# Substitutions in a nanobody against a death-on-curing family toxin

The target is a death-on-curing family toxin from a type II toxin-antitoxin system of Corynebacterium.

Target sequence: MTDPRSVFRLEILAEWLTHQGFHVKDMGLLASAIERPWLQFNGRDLYPDMWRKAAALLDSIESSHPLHDGNKRVGVLLTLLFLRSYGVPDTAIDDDDLFELVCDVASKHLEVSEIASRLQRITEH

Starting nanobody, numbered sequentially rather than by an antibody scheme: QLQLVESGGGLVQAGGSMRLSCAASRNISDMVMGWHRQAPGKQRELVAKIFNGITFYADSVKGRFTISRDNTKNTVYLQMNSLKVEDTAVYYCAAFDFDDSERYWGQGTQVTVSS

A model of the two together, with the target as the first chain:
């Protein structure tokens, strides 16, 4: 298991995304999205498990649009990278189910708990 | 609305190489492109996918197969090296377009690896 926080350092991630042909429109929005999984209130994680953390990341990307375009594609990529850091291989995740979920997150204002439940279901089946 | 046409399949000896091509009827630069395969009596499985320049591979082909694309030709490739009898399958080109939330499939091309 790779340390999830070390994978998601802002400067490294932004540079990697730019190298891949994406255009980061707003570094502050990207920073907020990658930090959201680790937010705490009164010393307790707002997102206590990997599924809620991944869901919070995805929700932030799709709602704040830190890139000029390709926010759905980046949402998919960052979700896969995040889950891989917890030991979930990319091949355990059905593409169509993940793509549909990302499209729904972008259009339907799903709750983080619902996104998390769907992510867990996709990866376990 | 999007047509995908595979080519390059055929018969090859184990240990050999083969390159598949997938021609798209319109611009694919913003799509997730991929190759899937289906062996007789088995479920279709992901072989490789490409997001811009980022590639993902099934464990069974990692190190032997390379997915690539040429956006100026609207074409995706699968370079298959060190082929095994187990790689015998119909290979399908696939695309996902986030603009219309649709998955598109080619008709498939047969790859047969003989020992």
């Amino acid at each position: 298991m790779t340390d999830p926080r070390s994978v998601f350092r802002l400067e490294i991630l932004a540079e990697w995304l730019t190298h891949q042909g994406f255009h980061v429109k707003d570094m502050g929005l990207l920073a907020s999205a990658i930090e959201r999984p680790w937010l705490q209130f009164n010393g307790r994680d707002l997102y206590p498990d990997m599924w809620r953390k991944a869901a919070a990341l995805l929700d932030s990307i799709e709602s704040s649009h830190p890139l000029h375009d390709g926010n759905k594609r980046v949402g998919v990529l960052l979700t896969l990278l995040f889950l891989r850091s917890y030991g979930v291989p990319d091949t355990a995740i059905d593409d169509d189910d993940l793509f549909e979920l990302v499209c729904d997150v972008a259009s339907k204002h799903l709750e983080v708990s619902e996104i998390a439940s769907r992510l867990q279901r996709i990866t376990e089946h | 609305q999007l047509q995908l046409v595979e080519s390059g399949g055929g018969l090859v000896q184990a240990g050999g190489s083969m390159r598949l091509s997938c021609a798209a009827s319109r611009n694919i630069s913003d799509m997730v492109m991929g190759w899937h395969r289906q062996a007789p009596g088995k479920q279709r499985e992901l072989v490789a996918k490409i997001f811009n320049g980022i590639t993902f591979y099934a464990d069974s082909v990692k190190g032997r197969f390379t997915i690539s694309r040429d956006n100026t030709k609207n074409t995706v490739y699968l370079q298959m090296n060190s082929l095994k009898v187990e790689d015998t399958a119909v290979y399908y080109c696939a695309a996902f377009d986030f603009d219309d939330s649709e998955r598109y499939w080619g008709q498939g091309t047969q790859v047969t690896v003989s020992s």

Every structure and change in binding described here comes from computation, not experiment.

Trial 1. G53S, in the binder's CDR2 loop, comes out ahead of the starting design in the prediction. Glycine and serine both only graze the target's Gln20, so the contacts do not explain the gain, though serine may make the loop less flexible. The substitution is carried forward.

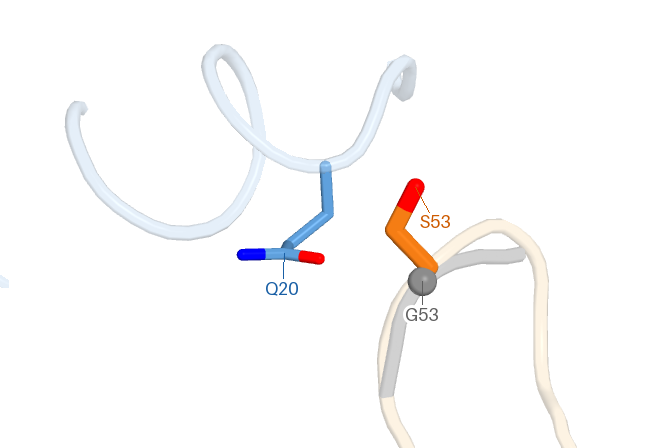
G53S beside the target's Gln20, with the old side chain in gray, the new one in orange and the target in blue. Each close-up shows one of several predicted models, with close polar atoms joined by dashes; the text counts only contacts that most of the models share.

Trial 2. D30R+I54V is predicted to bind far better and becomes the best design so far. In CDR1, Asp30 forms a salt bridge with the target's Arg73 but lies near the like charge of its Asp69. Arg30 reverses this, pairing with Asp69 while resting against Arg73. In CDR2, the smaller Val54 keeps isoleucine's hydrophobic contacts with the target's Trp16 and Leu77 but leaves Gln20. The whole binder shifts: its Ser53 and Thr55 gain backbone hydrogen bonds to the target's Gln20 and Arg84, and framework Leu46 meets the target's Thr91, while some packing elsewhere is lost. Neither substitution can be credited alone.

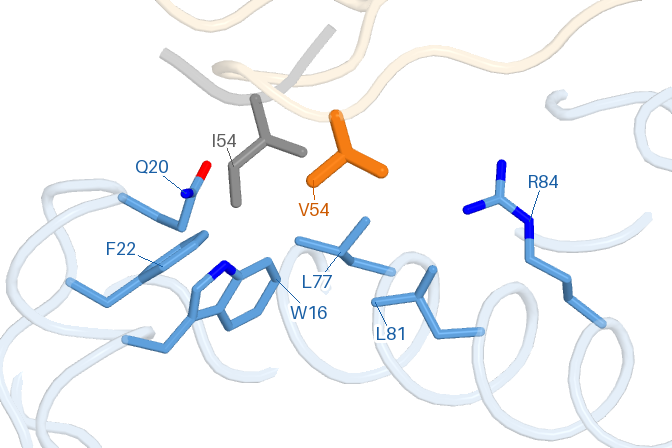
I54V among the target's Trp16, Gln20, Phe22, Leu77, Leu81 and Arg84.

Trial 3. With N52P+S101R, predicted affinity is lower, and the pair is dropped. Pro52 lies against the target's Gln20 and Phe22 but cannot supply asparagine's hydrogen bond to the Gln20 backbone. In CDR3, Arg101 trades serine's contact with the target's Phe99 for one with Cys103 and a salt bridge to Asp104. The lost hydrogen bond or proline's rigidity may outweigh the new charge pair.

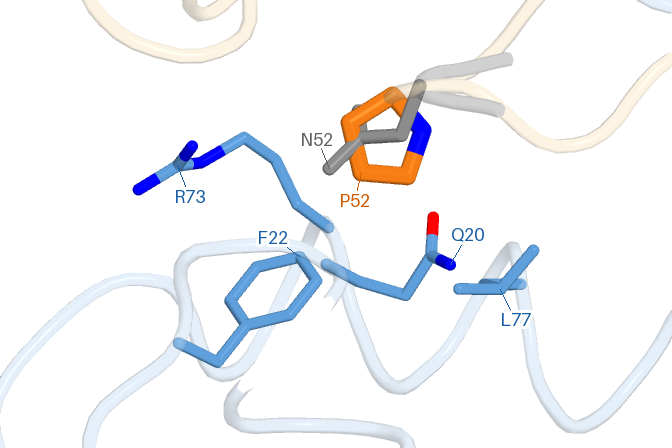
N52P with the target's Gln20, Phe22, Arg73 and Leu77.

Trial 4. Y57F+A58V+S101W leaves predicted binding about the same and is not kept. The binder's residue 57 bonds to the target's Asp90 through its backbone, so the bond survives removal of the hydroxyl. Val58, like alanine, only brushes the target's Thr91. Trp101 extends from the target's Phe99 to Lys72 and Cys103, but the binder's Phe96 and Arg103 lose packing against the target's Asp96, possibly offsetting this.

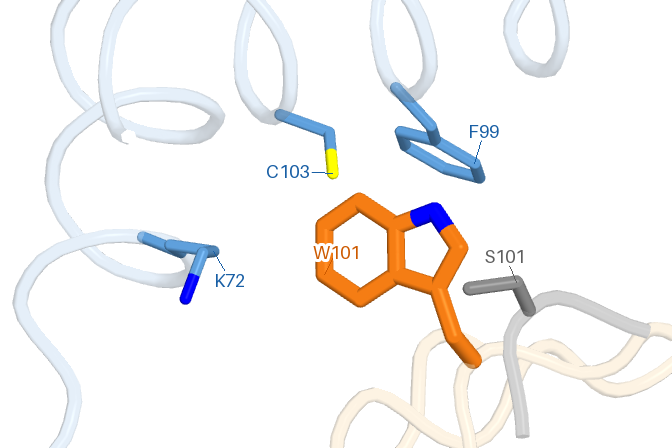
S101W with the target's Lys72, Phe99 and Cys103.

Trial 5. F56L+F96N+R103H comes out far behind in the prediction and is discarded. In the best design so far, Phe56 of CDR2 rests on the target's Leu80, Arg84 and Asp90. In CDR3, Phe96 covers the target's Asp95, Asp96 and Phe99, and Arg103 forms salt bridges with both aspartates. The variant cannot be placed reliably, so its contacts are unknown. Losing two aromatic rings and a positive charge together plausibly removes too much support.

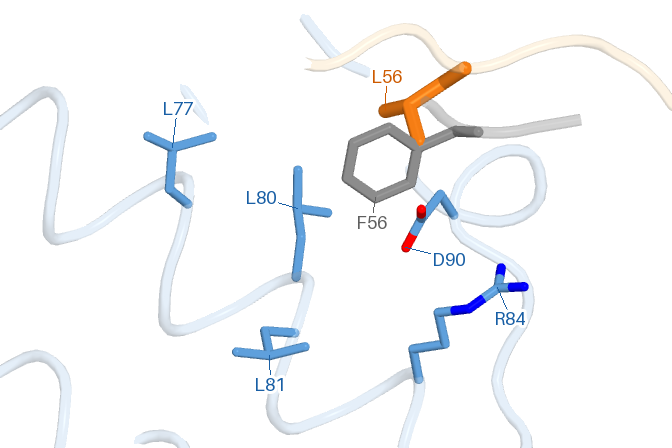
F56L with the target's Leu77, Leu80, Leu81, Arg84 and Asp90.

Trial 6. V54M+R103H makes the modelled interaction much weaker, so neither is retained. The longer Met54 contacts the target's Leu80 and Leu81 instead of Trp16 and Leu77. His103 hydrogen-bonds to the target's Asp96, but this mostly neutral side chain does not reproduce arginine's salt bridges to Asp95 and Asp96. Either the displaced packing or the missing charge could be responsible.

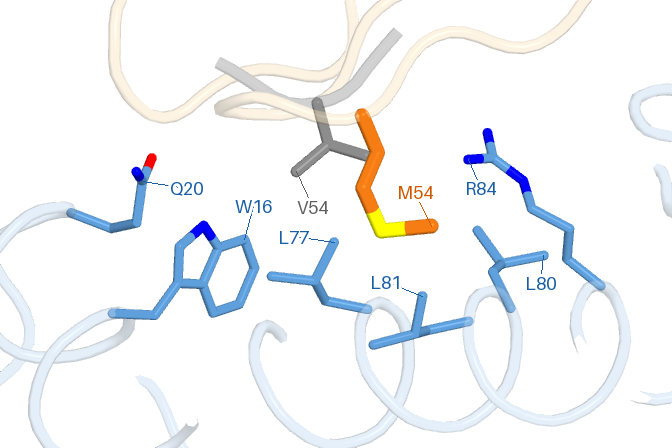
V54M among the target's Trp16, Gln20, Leu77, Leu80, Leu81 and Arg84.

Trial 7. The predicted effect of Y57H+S101F is roughly neutral, and the best design so far stands. His57 preserves the backbone hydrogen bond to the target's Asp90. Phe101 keeps the contact with the target's Phe99 and adds Glu100 and Cys103. As in trial 4, a larger ring at binder position 101 touches more of the target without evident benefit to the design.

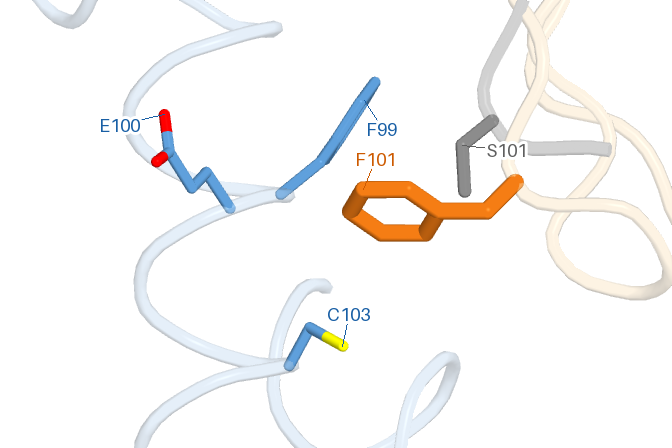
S101F with the target's Phe99, Glu100 and Cys103.

Trial 8. F56M is predicted to bind far worse, and Phe56 stays. Methionine still reaches the target's Leu80 but not Arg84 or Asp90. The binder also loses what its Leu46, Ser53 and Thr55 gained in trial 2, including both backbone hydrogen bonds. This single substitution isolates position 56 and suggests that being hydrophobic is not enough there: the flat, rigid ring probably helps seat the surrounding loop.

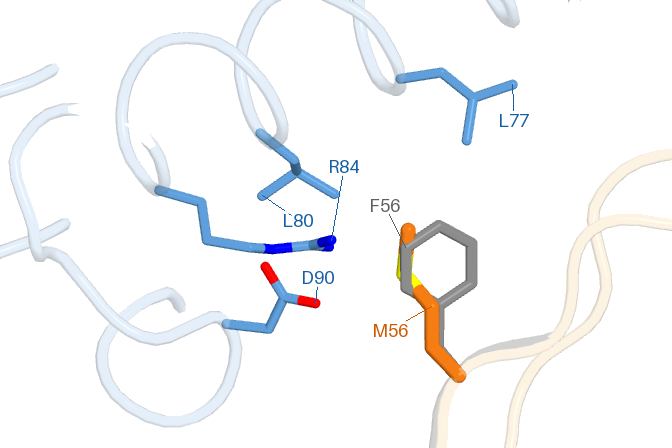
F56M near the target's Leu77, Leu80, Arg84 and Asp90, with the old binder laid onto the new pose.

Trial 9. For V32R+F56L, predicted affinity is much lower, and the pair is set aside. No trustworthy arrangement of the complex emerges. Val32 in CDR1 only skims the target's Asp95, and although arginine could in principle pair with that acid, nothing here shows it doing so. Given trial 8, removing the Phe56 ring is a likely cause, but the bulk of Arg32 may contribute.

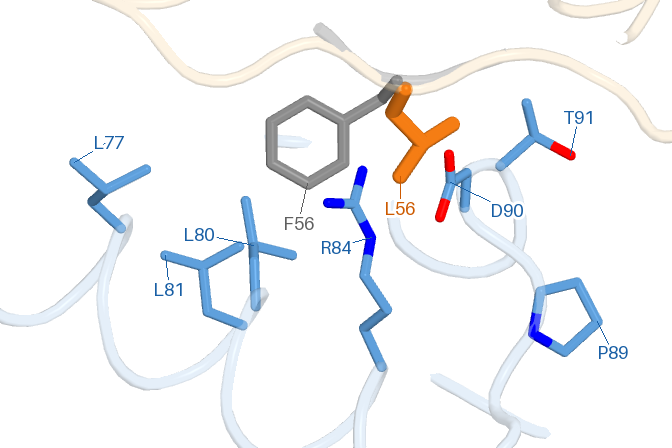
F56L near the target's Leu80, Arg84 and Asp90, with the variant laid onto the earlier design's pose.

Trial 10. R30S+T55P+D100T has a negative predicted effect and is not adopted. The short Ser30 loses the salt bridge to the target's Asp69 and hardly reaches Arg73. Pro55 maintains the backbone hydrogen bond to the target's Arg84, and binder residue 100 has no lasting contact in either form. The salt bridge is the most visible loss, though the other substitutions could alter loop shape.

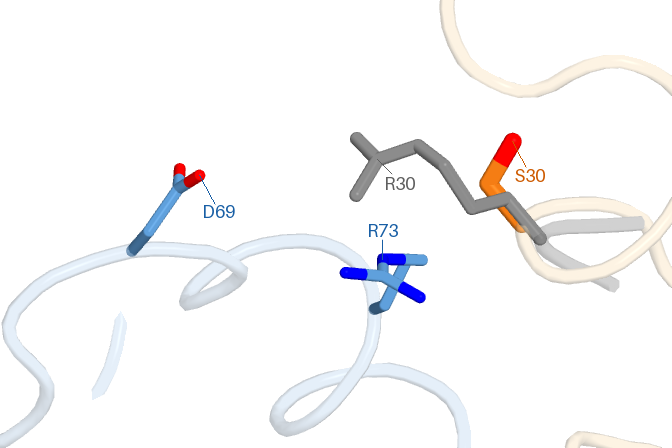
R30S with the target's Asp69 and Arg73.

Trial 11. With T55A+E102R the modelled interaction gets weaker, and both are dropped. Ala55 retains the backbone bond to the target's Arg84, and neither glutamate nor arginine at binder position 102 touches the target steadily. The neighbouring Arg103 loses its packing against the target's Asp96, which may signal an indirect effect, but the contacts offer no clear explanation.

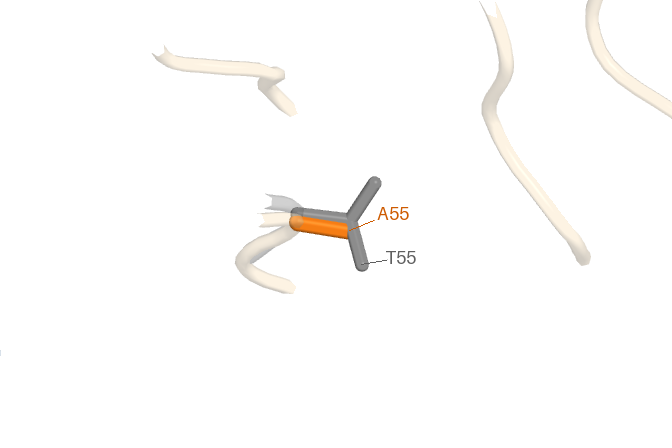
T55A, with no target residue close enough to be drawn.

Trial 12. K49W+Y57T falls far behind in the prediction and is rejected. In CDR2, Trp49 spreads over the target's Leu80, Asp95 and Phe99 but gives up lysine's salt bridge to Asp95. Thr57 lacks the backbone bond to the target's Asp90, and the binder's Thr55 and Phe56 both lose hold of the target's Arg84. The added packing apparently cannot replace these interactions, though either substitution could be what disturbs the loop.

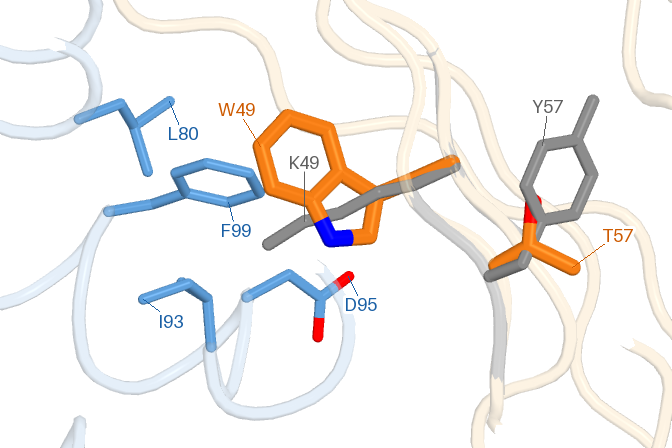
K49W+Y57T near the target's Leu80, Ile93, Asp95 and Phe99, with the old binder laid onto the new pose.

Trial 13. F56E lowers predicted affinity sharply and is not kept. The variant has no dependable position on the target, so the reasoning rests on the old contacts. Glutamate would put a negative charge beside the target's hydrophobic Leu80 and acidic Asp90, a cost that any pairing with its Arg84 seems unable to repay.

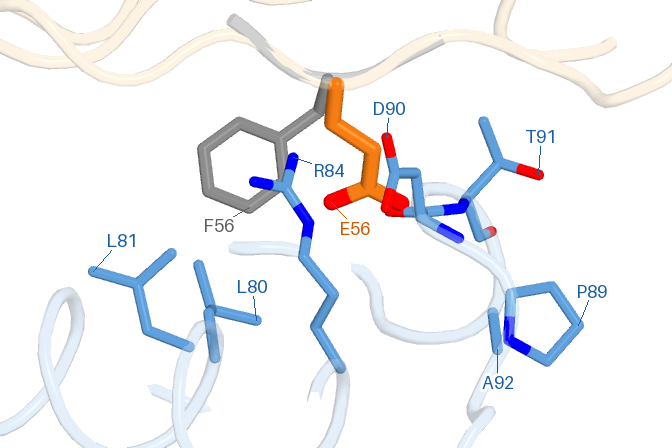
F56E near the target's Leu80, Arg84 and Asp90, with the variant laid onto the earlier design's pose.

Trial 14. The predicted effect of F56H+F96H is strongly negative, and both phenylalanines remain. Again the binding geometry is too uncertain to read contacts from. Histidine is flat and aromatic but smaller and more polar, so it is probably a poorer partner for the target's Leu80 and Phe99. The share due to binder position 96 cannot be separated out.

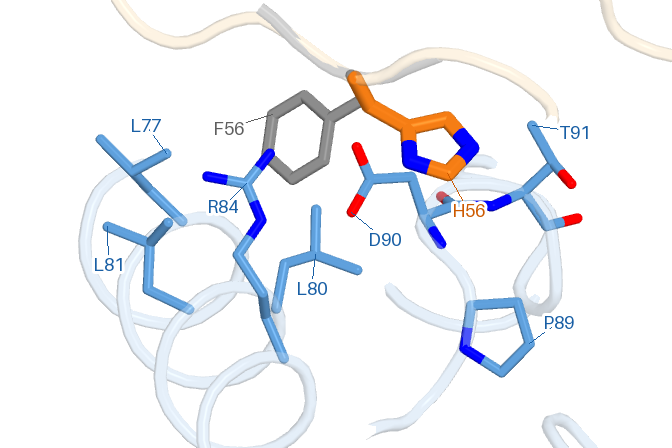
F56H near the target's Leu80, Arg84 and Asp90, with the variant laid onto the earlier design's pose.

Trial 15. N52Y+T55P+S101A is predicted to bind better, and all three are carried forward. Tyr52 gives up asparagine's bond to the target's Gln20 backbone, but lays its ring against Trp16, Gln20 and Phe22 and hydrogen-bonds to Arg73. The binder's Ser53 now bonds to Trp16 instead of Gln20, and its Arg30 loses the salt bridge to the target's Asp69. Pro55 and Ala101 simply preserve contacts with the target's Arg84 and Phe99. Tyrosine, offering a ring and a hydroxyl to a mixed aromatic and polar patch, is the likeliest contributor, although it is not tested alone.

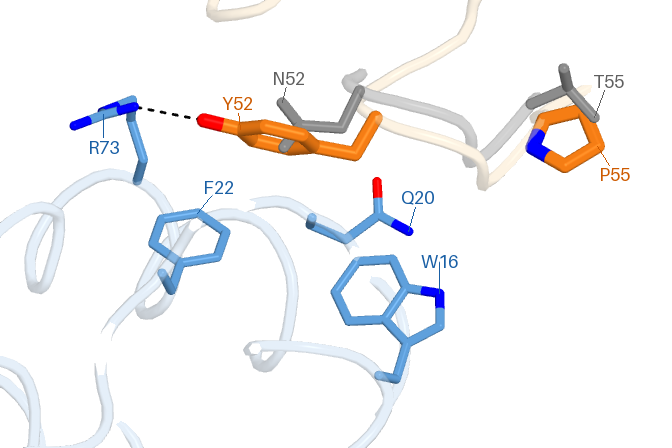
N52Y+T55P with the target's Trp16, Gln20, Phe22 and Arg73.

Trial 16. R30F+Y52K comes out behind the best design so far in the prediction and is dropped. Phe30 removes the like charge beside the target's Arg73 but scarcely touches that residue. Lys52 contacts the target's Gln20 and Phe22 and bonds to the Gln20 backbone, yet loses Trp16 and the bond to Arg73. The binder's Ser53 also lets go of Trp16. These losses may outweigh a new salt bridge from the binder's Asp99 to Arg73.

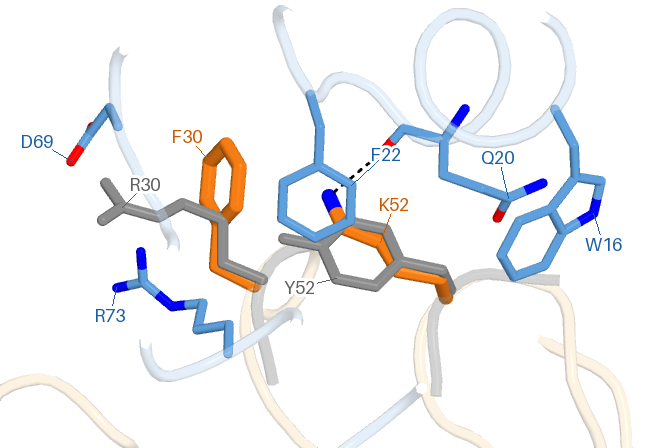
R30F+Y52K with the target's Trp16, Gln20, Phe22, Asp69 and Arg73.

Trial 17. With R30S+S53G, predicted affinity is essentially unchanged, and the pair is not adopted. Ser30 still rests against the target's Arg73, without the like charge, while Gly53 loses the hydrogen bond to the target's Trp16. The effects may be small or may cancel. Unlike in trial 10, Arg30 has no salt bridge to lose, which could explain why serine is now tolerated.

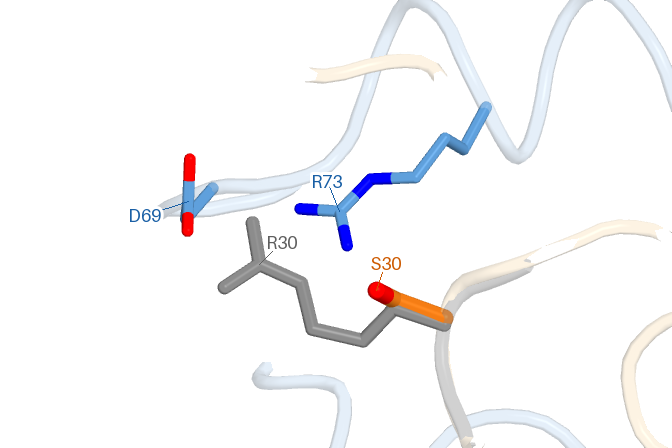
R30S beside the target's Asp69 and Arg73.

The best design overall comes from trial 15. It carries D30R+N52Y+G53S+I54V+T55P+S101A, has a confidently modelled interface and is predicted to bind far better than the starting nanobody.

Final sequence: QLQLVESGGGLVQAGGSMRLSCAASRNISRMVMGWHRQAPGKQRELVAKIFYSVPFYADSVKGRFTISRDNTKNTVYLQMNSLKVEDTAVYYCAAFDFDDAERYWGQGTQVTVSS

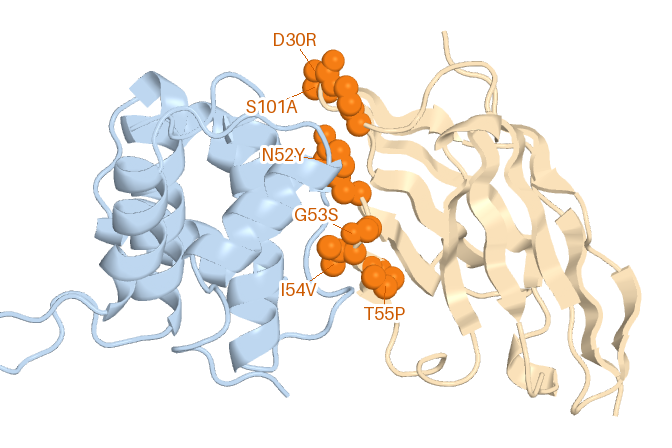
The whole final complex, with the target in pale blue, the binder in pale orange and the side chains that differ from the start as orange spheres.

Against this target, the predictions favor a CDR2 that fits closely onto hydrophobic helix surfaces. The clearest preference is phenylalanine at binder position 56, against the target's Leu80, Arg84 and Asp90, flanked by backbone hydrogen bonds from binder residues 55 and 57. The binder's Phe51, never varied, and a compact Val54 cover the target's Val76, Leu77 and Trp16. Tyrosine at binder position 52 and serine at 53 add packing and hydrogen bonds around the target's Trp16, Phe22 and Arg73.

The favored designs also keep positive charges, Lys49 and Arg103, facing the target's Asp95 and Asp96, and aromatic rings, Phe96 and the unvaried Phe98, against its Phe99. Apart from positions 53 and 56, the tested preferences rest on combined substitutions and are less certain. Binder position 30 appears to depend on context, 57 accepts other aromatic residues, and 101 tolerates small or aromatic side chains with no evident reward for bulk.

The predictions argue against replacing Phe56, even with another hydrophobic residue, and more tentatively against lengthening Val54 or trading the salt bridges of Lys49 and Arg103 for uncharged contacts.